The surface that this binder covers is built mostly from β-strands. It offers backbone groups for hydrogen bonding, a hydrophobic patch around a methionine, and a glutamate and an arginine nearby. It belongs to a DUF1653 domain-containing protein from Rhodoferax, and the binder is a 63-residue minibinder. Every structure and outcome here is computed, with no binding measured.

Target sequence: MPPIPLNPDQCKPGVQLRHYKGGLYTVVGTCLIEATLELGVLYKPLQGDKQDTVWMRPLADMQEMVSTENGTVPRFVVIAEAE

Starting binder: EEVVAGVEVISVDFRRRRRRGRPYYIAYVIYRDREGQLFARAFRVPRGQVTYAAVLREFARRR

In silico complex, binder last:
């Protein structure tokens, strides 16, 4: 069975994410990574002073499973859909 | 937002990486083309040139 990646519908502006270490973020949108044409997710801290700073991670990186002492978990999970 | 070399630059995201224990920087320039499509272009940034102005100049040169 092929893996089910996060699809573009889950990477909409306003969607909220939790990093496995507890950080909270909101999705700004998506882009294409020029060198590979893979999807990049644009996001920023959910709260904080710098709301005009936009970060980028490849979607594949955000979909990775990470090993923790409590098992293997996704690096990021969706915790709230765009309204 | 700034038009550079015919595209609209949205943001620049600097990342510090390590290779063989040595730090180096990569800049991701996030830009929108004429059709509204967002892209991220990555290139290595020399130490001491991790500034918006230097990155945008290099971005324009490589277009």
């Amino acid at each position: 069975m092929p893996p089910i990646p996060l699809n573009p519908d889950q990477c909409k502006p306003g969607v909220q994410l939790r990093h496995y270490k507890g950080g909270l973020y909101t999705v700004v949108g998506t882009c294409l990574i020029e060198a590979t044409l893979e999807l990049g997710v644009l996001y920023k801290p959910l709260q904080g002073d710098k709301q005009d700073t936009v970060w980028m991670r490849p979607l594949a990186d955000m979909q990775e499973m990470v090993s923790t002492e409590n098992g293997t978990v996704p690096r990021f999970v969706v915790i709230a859909e765009a309204e | 937002e700034e038009v550079v070399a015919g595209v609209e630059v949205i943001s620049v995201d600097f990342r510090r990486r390590r290779r063989r224990g040595r730090p180096y920087y990569i800049a991701y320039v996030i830009y929108r083309d004429r059709e509204g499509q967002l892209f991220a272009r990555a290139f290595r940034v020399p130490r001491g040139q991790v500034t918006y102005a230097a990155v945008l100049r290099e971005f324009a040169r490589r277009r």

At the start, the binder's second strand hydrogen-bonds through its side chains to the backbone of target V54 and M56. Its third strand rests against target L42 and M56, and its fourth pairs backbone to backbone with target L32 and E34. Each candidate makes swaps in the running best binder.

Candidate 1 carries E8T and D13N. Binder E8 has no lasting target contact, while D13 touches target W55 and bonds to the M56 backbone. Predicted affinity is higher than the start's, and both swaps carry forward. N13 keeps those contacts and adds a bond to the target V54 backbone, while T8 stays clear. An amide can donate hydrogen bonds as well as accept them, which may explain the gain, though neither swap is tested alone.

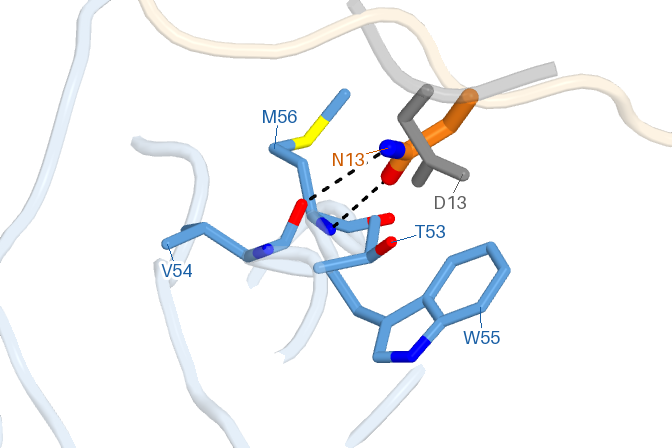
D13N, with the old side chain gray, the new one orange, and target T53, V54, W55 and M56 blue. Throughout, dashed lines are the polar contacts of just the one model drawn; only those that persist from model to model count as bonds in the text.

Candidate 2 carries I30M and F39L. Binder I30 lies against target L42 and M56, and F39 against target L32 and E34. Relative to the running best, the pair makes a far poorer predicted binder. No reliable complex emerges, so a disturbed hydrophobic fit is only a guess.

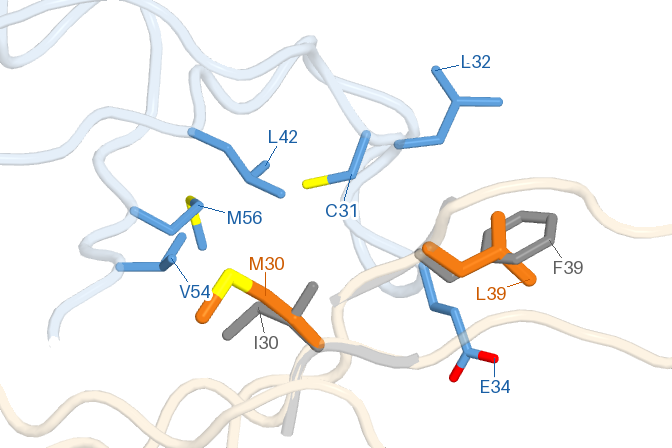
I30M and F39L near target L32, E34, L42 and M56.

Candidate 3 carries R15P and A40H. Binder R15 bonds to the target M56 backbone and leans on the like-charged R57. Binder A40 pairs with the backbone of target L32 and E34 and touches I33. The computed verdict is a severely impaired binder. Its placement is uncertain, but proline could disrupt the strand and histidine could crowd the pairing.

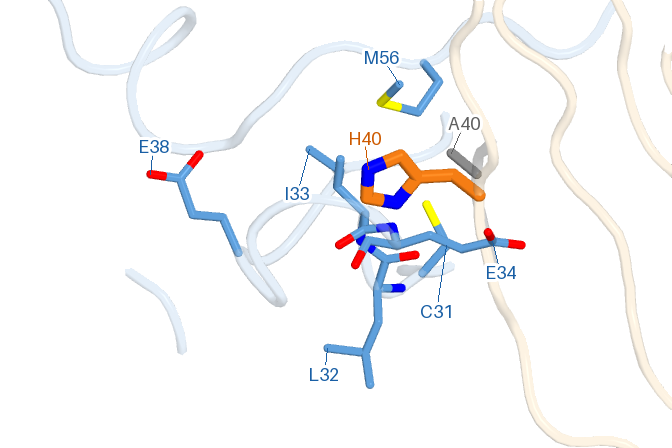
A40H, overlaid on the earlier pose, near target L32, I33, E34 and M56.

Candidate 4 combines R15F, Y31K and A40N, changing those same two positions and binder Y31, which hydrogen-bonds to target E34. It is predicted to bind far more weakly than the running best. There is no trustworthy pose to interpret, although position 40 again receives a larger side chain.

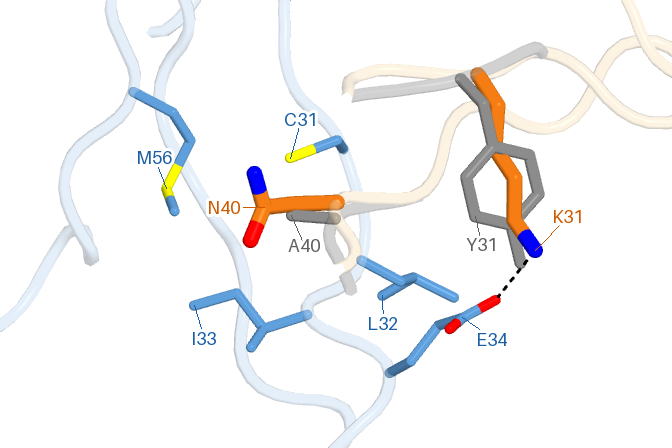
A40N and Y31K near target L32, I33, E34 and M56.

Candidate 5 carries N13M, L38M and R41K. Binder N13 bonds to the target backbone, L38 touches target C31 and pairs with L32, and R41 forms a salt bridge with target E34. The modelled grip stays about as it was, and the swaps are not kept. M38 and K41 preserve the old contacts. M13 trades hydrogen bonds for packing against target W55 and M56, perhaps an even exchange.

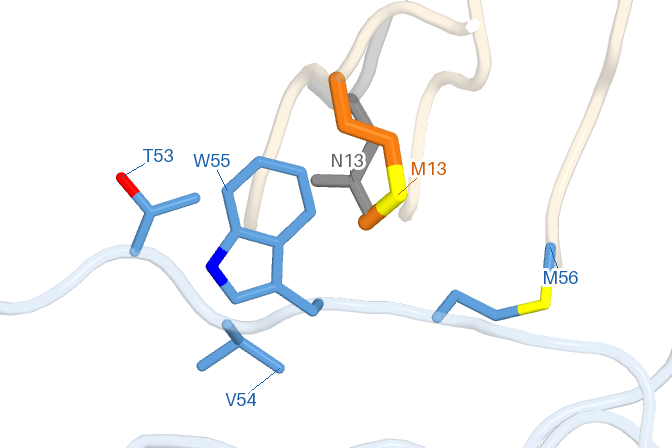
N13M beside target V54, W55 and M56.

Candidate 6 carries L38M and F39Q, at neighbours that cover target C31, L32 and E34. Predicted affinity is far lower than that of the running best. M38 holds its contacts, but Q39 only grazes the target. Since candidate 5 tolerates L38M, losing the broad aromatic ring is the likelier cause.

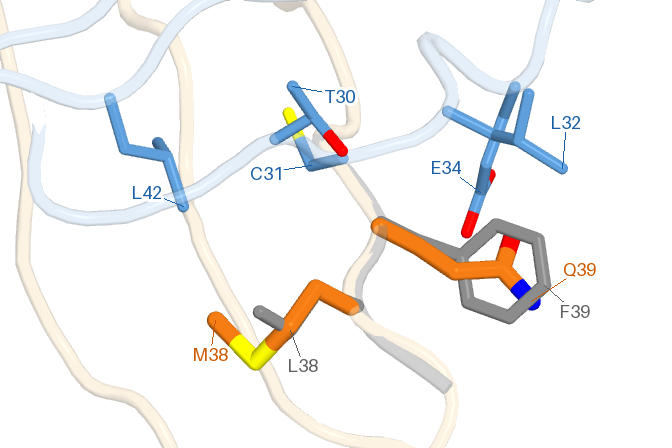
L38M and F39Q beside target C31, L32, E34 and L42.

Candidate 7 carries R15K, Y28F and L38Y. Binder R15 and Y28 both meet target M56, and L38 meets target C31. The swaps make a roughly equivalent predicted binder, so the running best stands. K15 loses the backbone bond, F28 still covers target M56, and Y38 additionally reaches target L42. The hydroxyl at position 28 seems dispensable, though gains and losses could be cancelling.

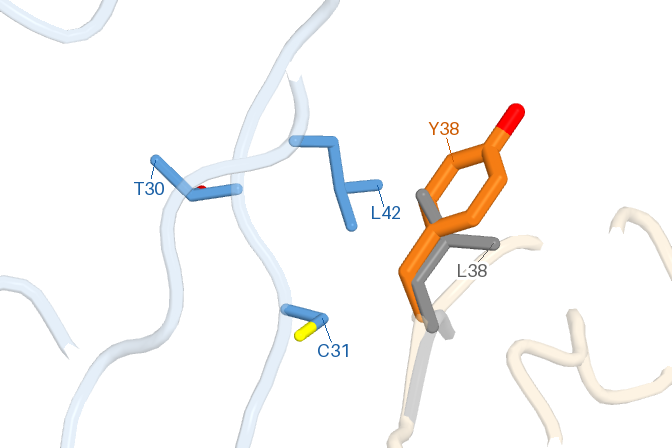
L38Y beside target T30, C31 and L42.

Candidate 8 pairs R15K with Y28L, again changing two partners of target M56. The computed verdict is an impaired binder. Both new residues touch target W55, and L28 still meets M56, but binder S11, N13 and position 15 lose bonds to the target backbone. Comparison with candidate 7 suggests that a ring at 28 helps keep the second strand seated.

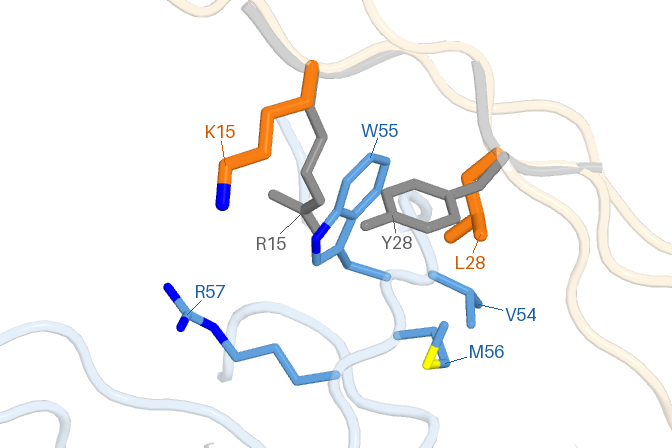
R15K and Y28L near target V54, W55, M56 and R57, with the old binder overlaid on the new pose.

Candidate 9 carries R15V and F39R, replacing the arginine beside target M56 and R57 and the ring over target L32 and E34. It is predicted to bind more weakly than the running best. V15 loses steady contact, and R39 touches only target L32. No salt bridge to target E34 appears, so positive charge seems a poor substitute for the ring.

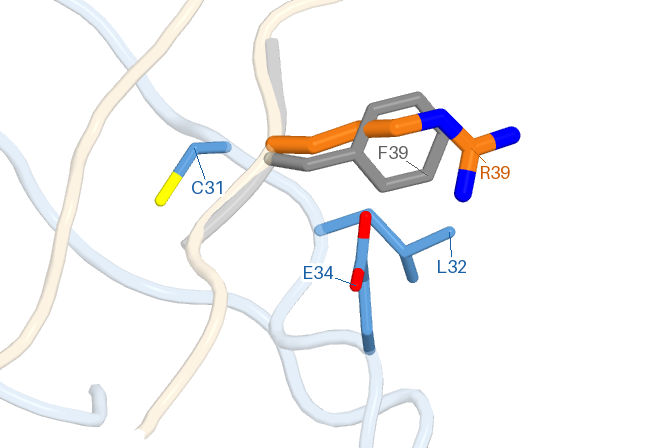
F39R beside target C31, L32 and E34.

Candidate 10 carries N13V, R15L and L38H, at residues touching target W55, R57 and C31 respectively. The modelled grip is essentially unchanged, and the running best stays. All three contacts survive, and H38 also reaches target L42. Positions 13 and 15 lose their hydrogen bonds, possibly offset by packing and less repulsion from target R57.

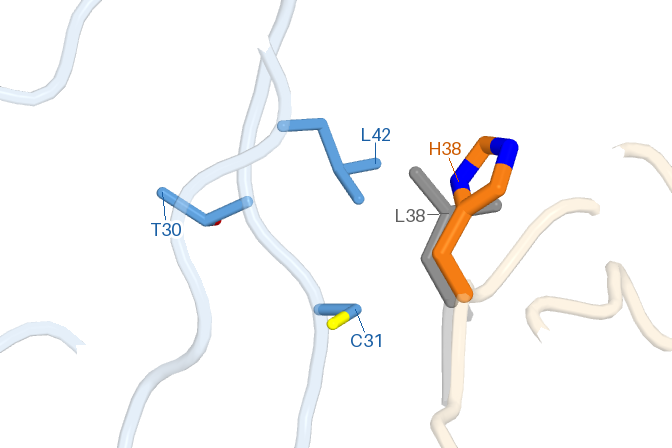
L38H beside target T30, C31 and L42.

Candidate 11 carries Y31N and A40R, at two residues that hydrogen-bond to target E34. Predicted affinity is far lower. The binder cannot be placed reliably. Arginine may be too large for the paired strands, but the loss of tyrosine could also matter.

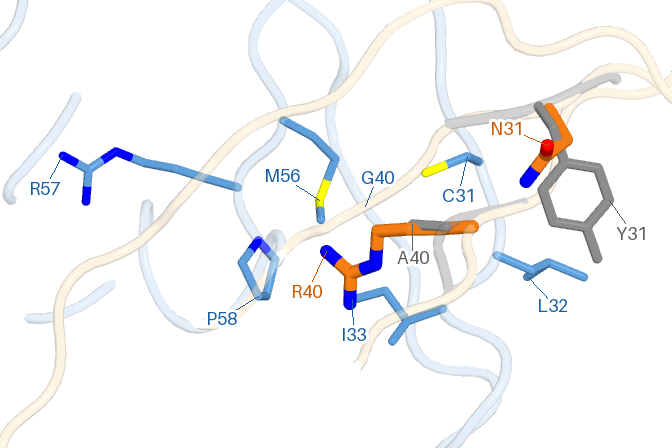
A40R and Y31N, overlaid on the earlier pose, near target L32, I33, M56 and R57.

Candidate 12 carries R15E, F39H and A40P. Binder R15 adjoins target R57, while F39 and A40 engage target L32 and E34. Relative to the running best, this makes a far poorer predicted binder, with no dependable pose. Proline lacks the backbone NH used in strand pairing, which makes it one plausible cause.

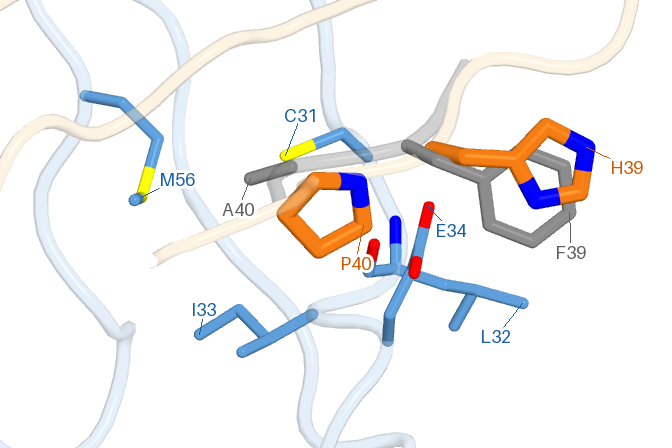
A40P and F39H, overlaid on the earlier pose, near target L32, I33 and E34.

Candidate 13 carries L38V, R41H and F43M. Binder L38 touches target C31, R41 bridges to target E34, and F43 has no steady partner. The computed verdict is an improved binder, and all three swaps carry forward. V38 keeps its contacts, H41 replaces the salt bridge with a hydrogen bond, and M43 stays clear. Binder I10 now touches target V54. Valine's preference for strands may help, but the credit cannot be assigned.

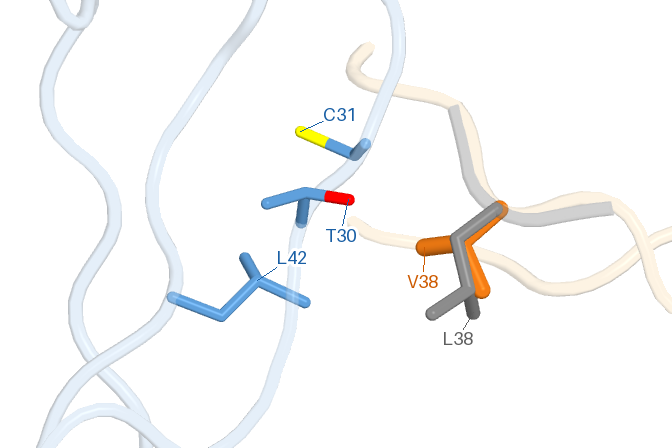
L38V beside target T30, C31 and L42.

Candidate 14 carries V38L and A40L, whose old side chains touch target C31 and I33 respectively. It is predicted to bind far more weakly than the running best. The strands still pair, but L40 meets target M56 instead of I33, and binder I10, S11 and N13 lose contacts with target V54 and W55. Leucine at 38 is tolerated earlier, so bulk at 40 probably unseats the second strand.

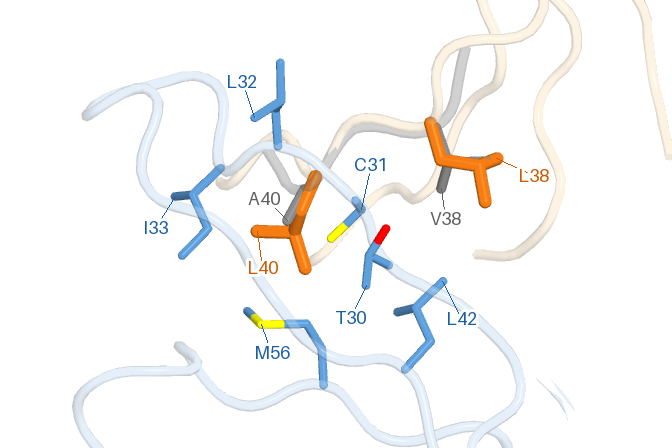
A40L and V38L beside target C31, L32, I33 and M56.

Candidate 15 carries N13Y and I30F. Binder N13 bonds to the backbone of target V54 and M56, and I30 covers target L42 and M56. The modelled grip is greatly loosened. F30 keeps its partners and Y13 touches target W55, but both position 13 and binder R15 lose their bonds to the target backbone. The larger rings may hold the surfaces apart.

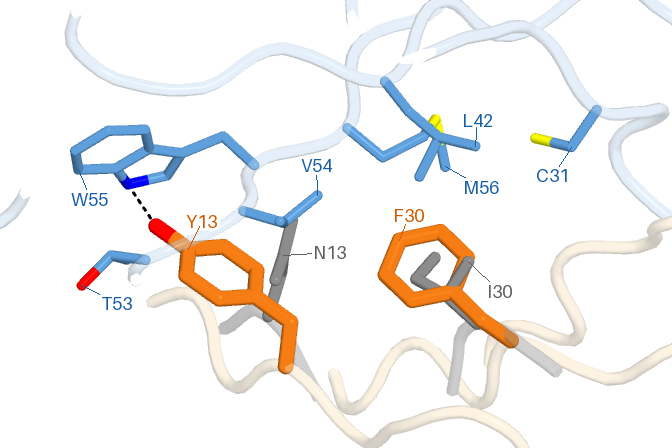
N13Y and I30F beside target L42, V54, W55 and M56.

Candidate 16 carries R17K and A42V, in the second and fourth strands, where neither old residue steadily touches the target. Predicted affinity is higher, and both swaps are kept. K17 stays clear and V42 just brushes target I33. Binder R15 gains a hydrogen bond to target Y43, while I10 leaves target V54. These small changes do not clearly explain the gain.

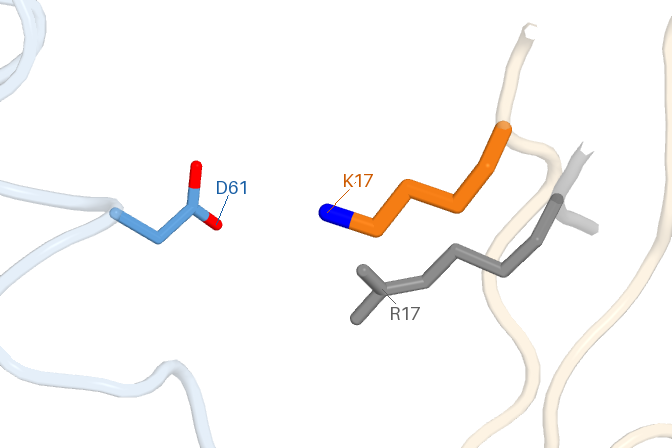
R17K shown with target D61.

Candidate 17 carries N13L and R15N. Both old residues bond to the target M56 backbone, and R15 also bonds to target Y43. Relative to the running best, the pair makes a far poorer predicted binder. L13 and N15 merely rest on target V54 and W55 respectively, while binder S11 loses target V54 and I30 loses target M56. Candidate 10 tolerates losing hydrogen bonds at both positions, so the wider disruption is the likelier explanation.

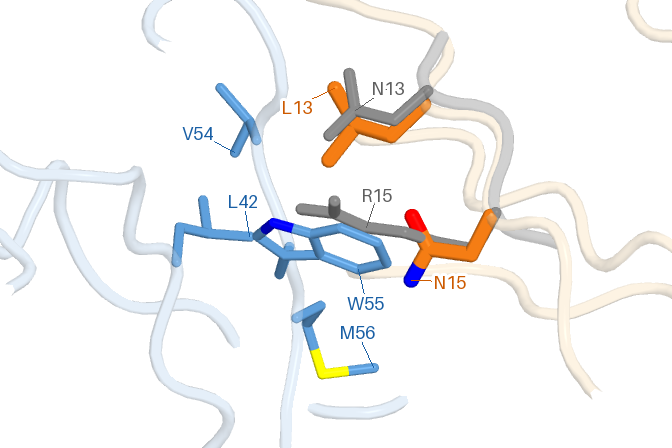
R15N and N13L near target L42, V54, W55 and M56, with the old binder overlaid on the new pose.

The overall best is candidate 16, which carries E8T, D13N, R17K, L38V, R41H, A42V and F43M. It is predicted to bind far better than the start, and its interface is modelled with confidence.

Final binder: EEVVAGVTVISVNFRRKRRRGRPYYIAYVIYRDREGQVFAHVMRVPRGQVTYAAVLREFARRR

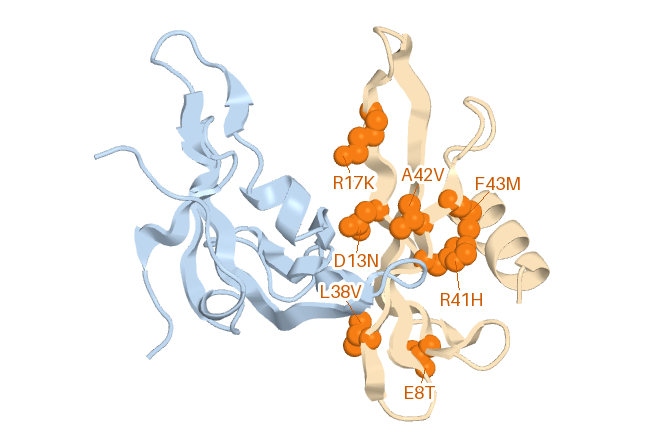
The final complex, with the target pale blue, the binder pale orange, and side chains that differ from the start as orange spheres.

The predictions favor a binder whose positions 38 and 40 pair with the backbone of target L32 and E34. Position 38 accepts varied side chains, with valine in the best design, but 39 favors phenylalanine and 40 the small alanine. Every candidate that replaces either fares worse, though always alongside other swaps. Target E34 takes polar partners: binder Y31 and H41 hydrogen-bond to it, and binder R63 supplies a salt bridge.

Over target M56, the predictions favor an aromatic ring at binder position 28 and isoleucine at 30. Along the backbone of target V54 and M56, they favor the hydrogen-bonding side chains of binder S11, N13 and R15, although some nonpolar replacements at 13 and 15 break even. The swaps to avoid are those that put bulk or proline at 40, remove the ring at 28 or 39, or enlarge 13 and 30 together.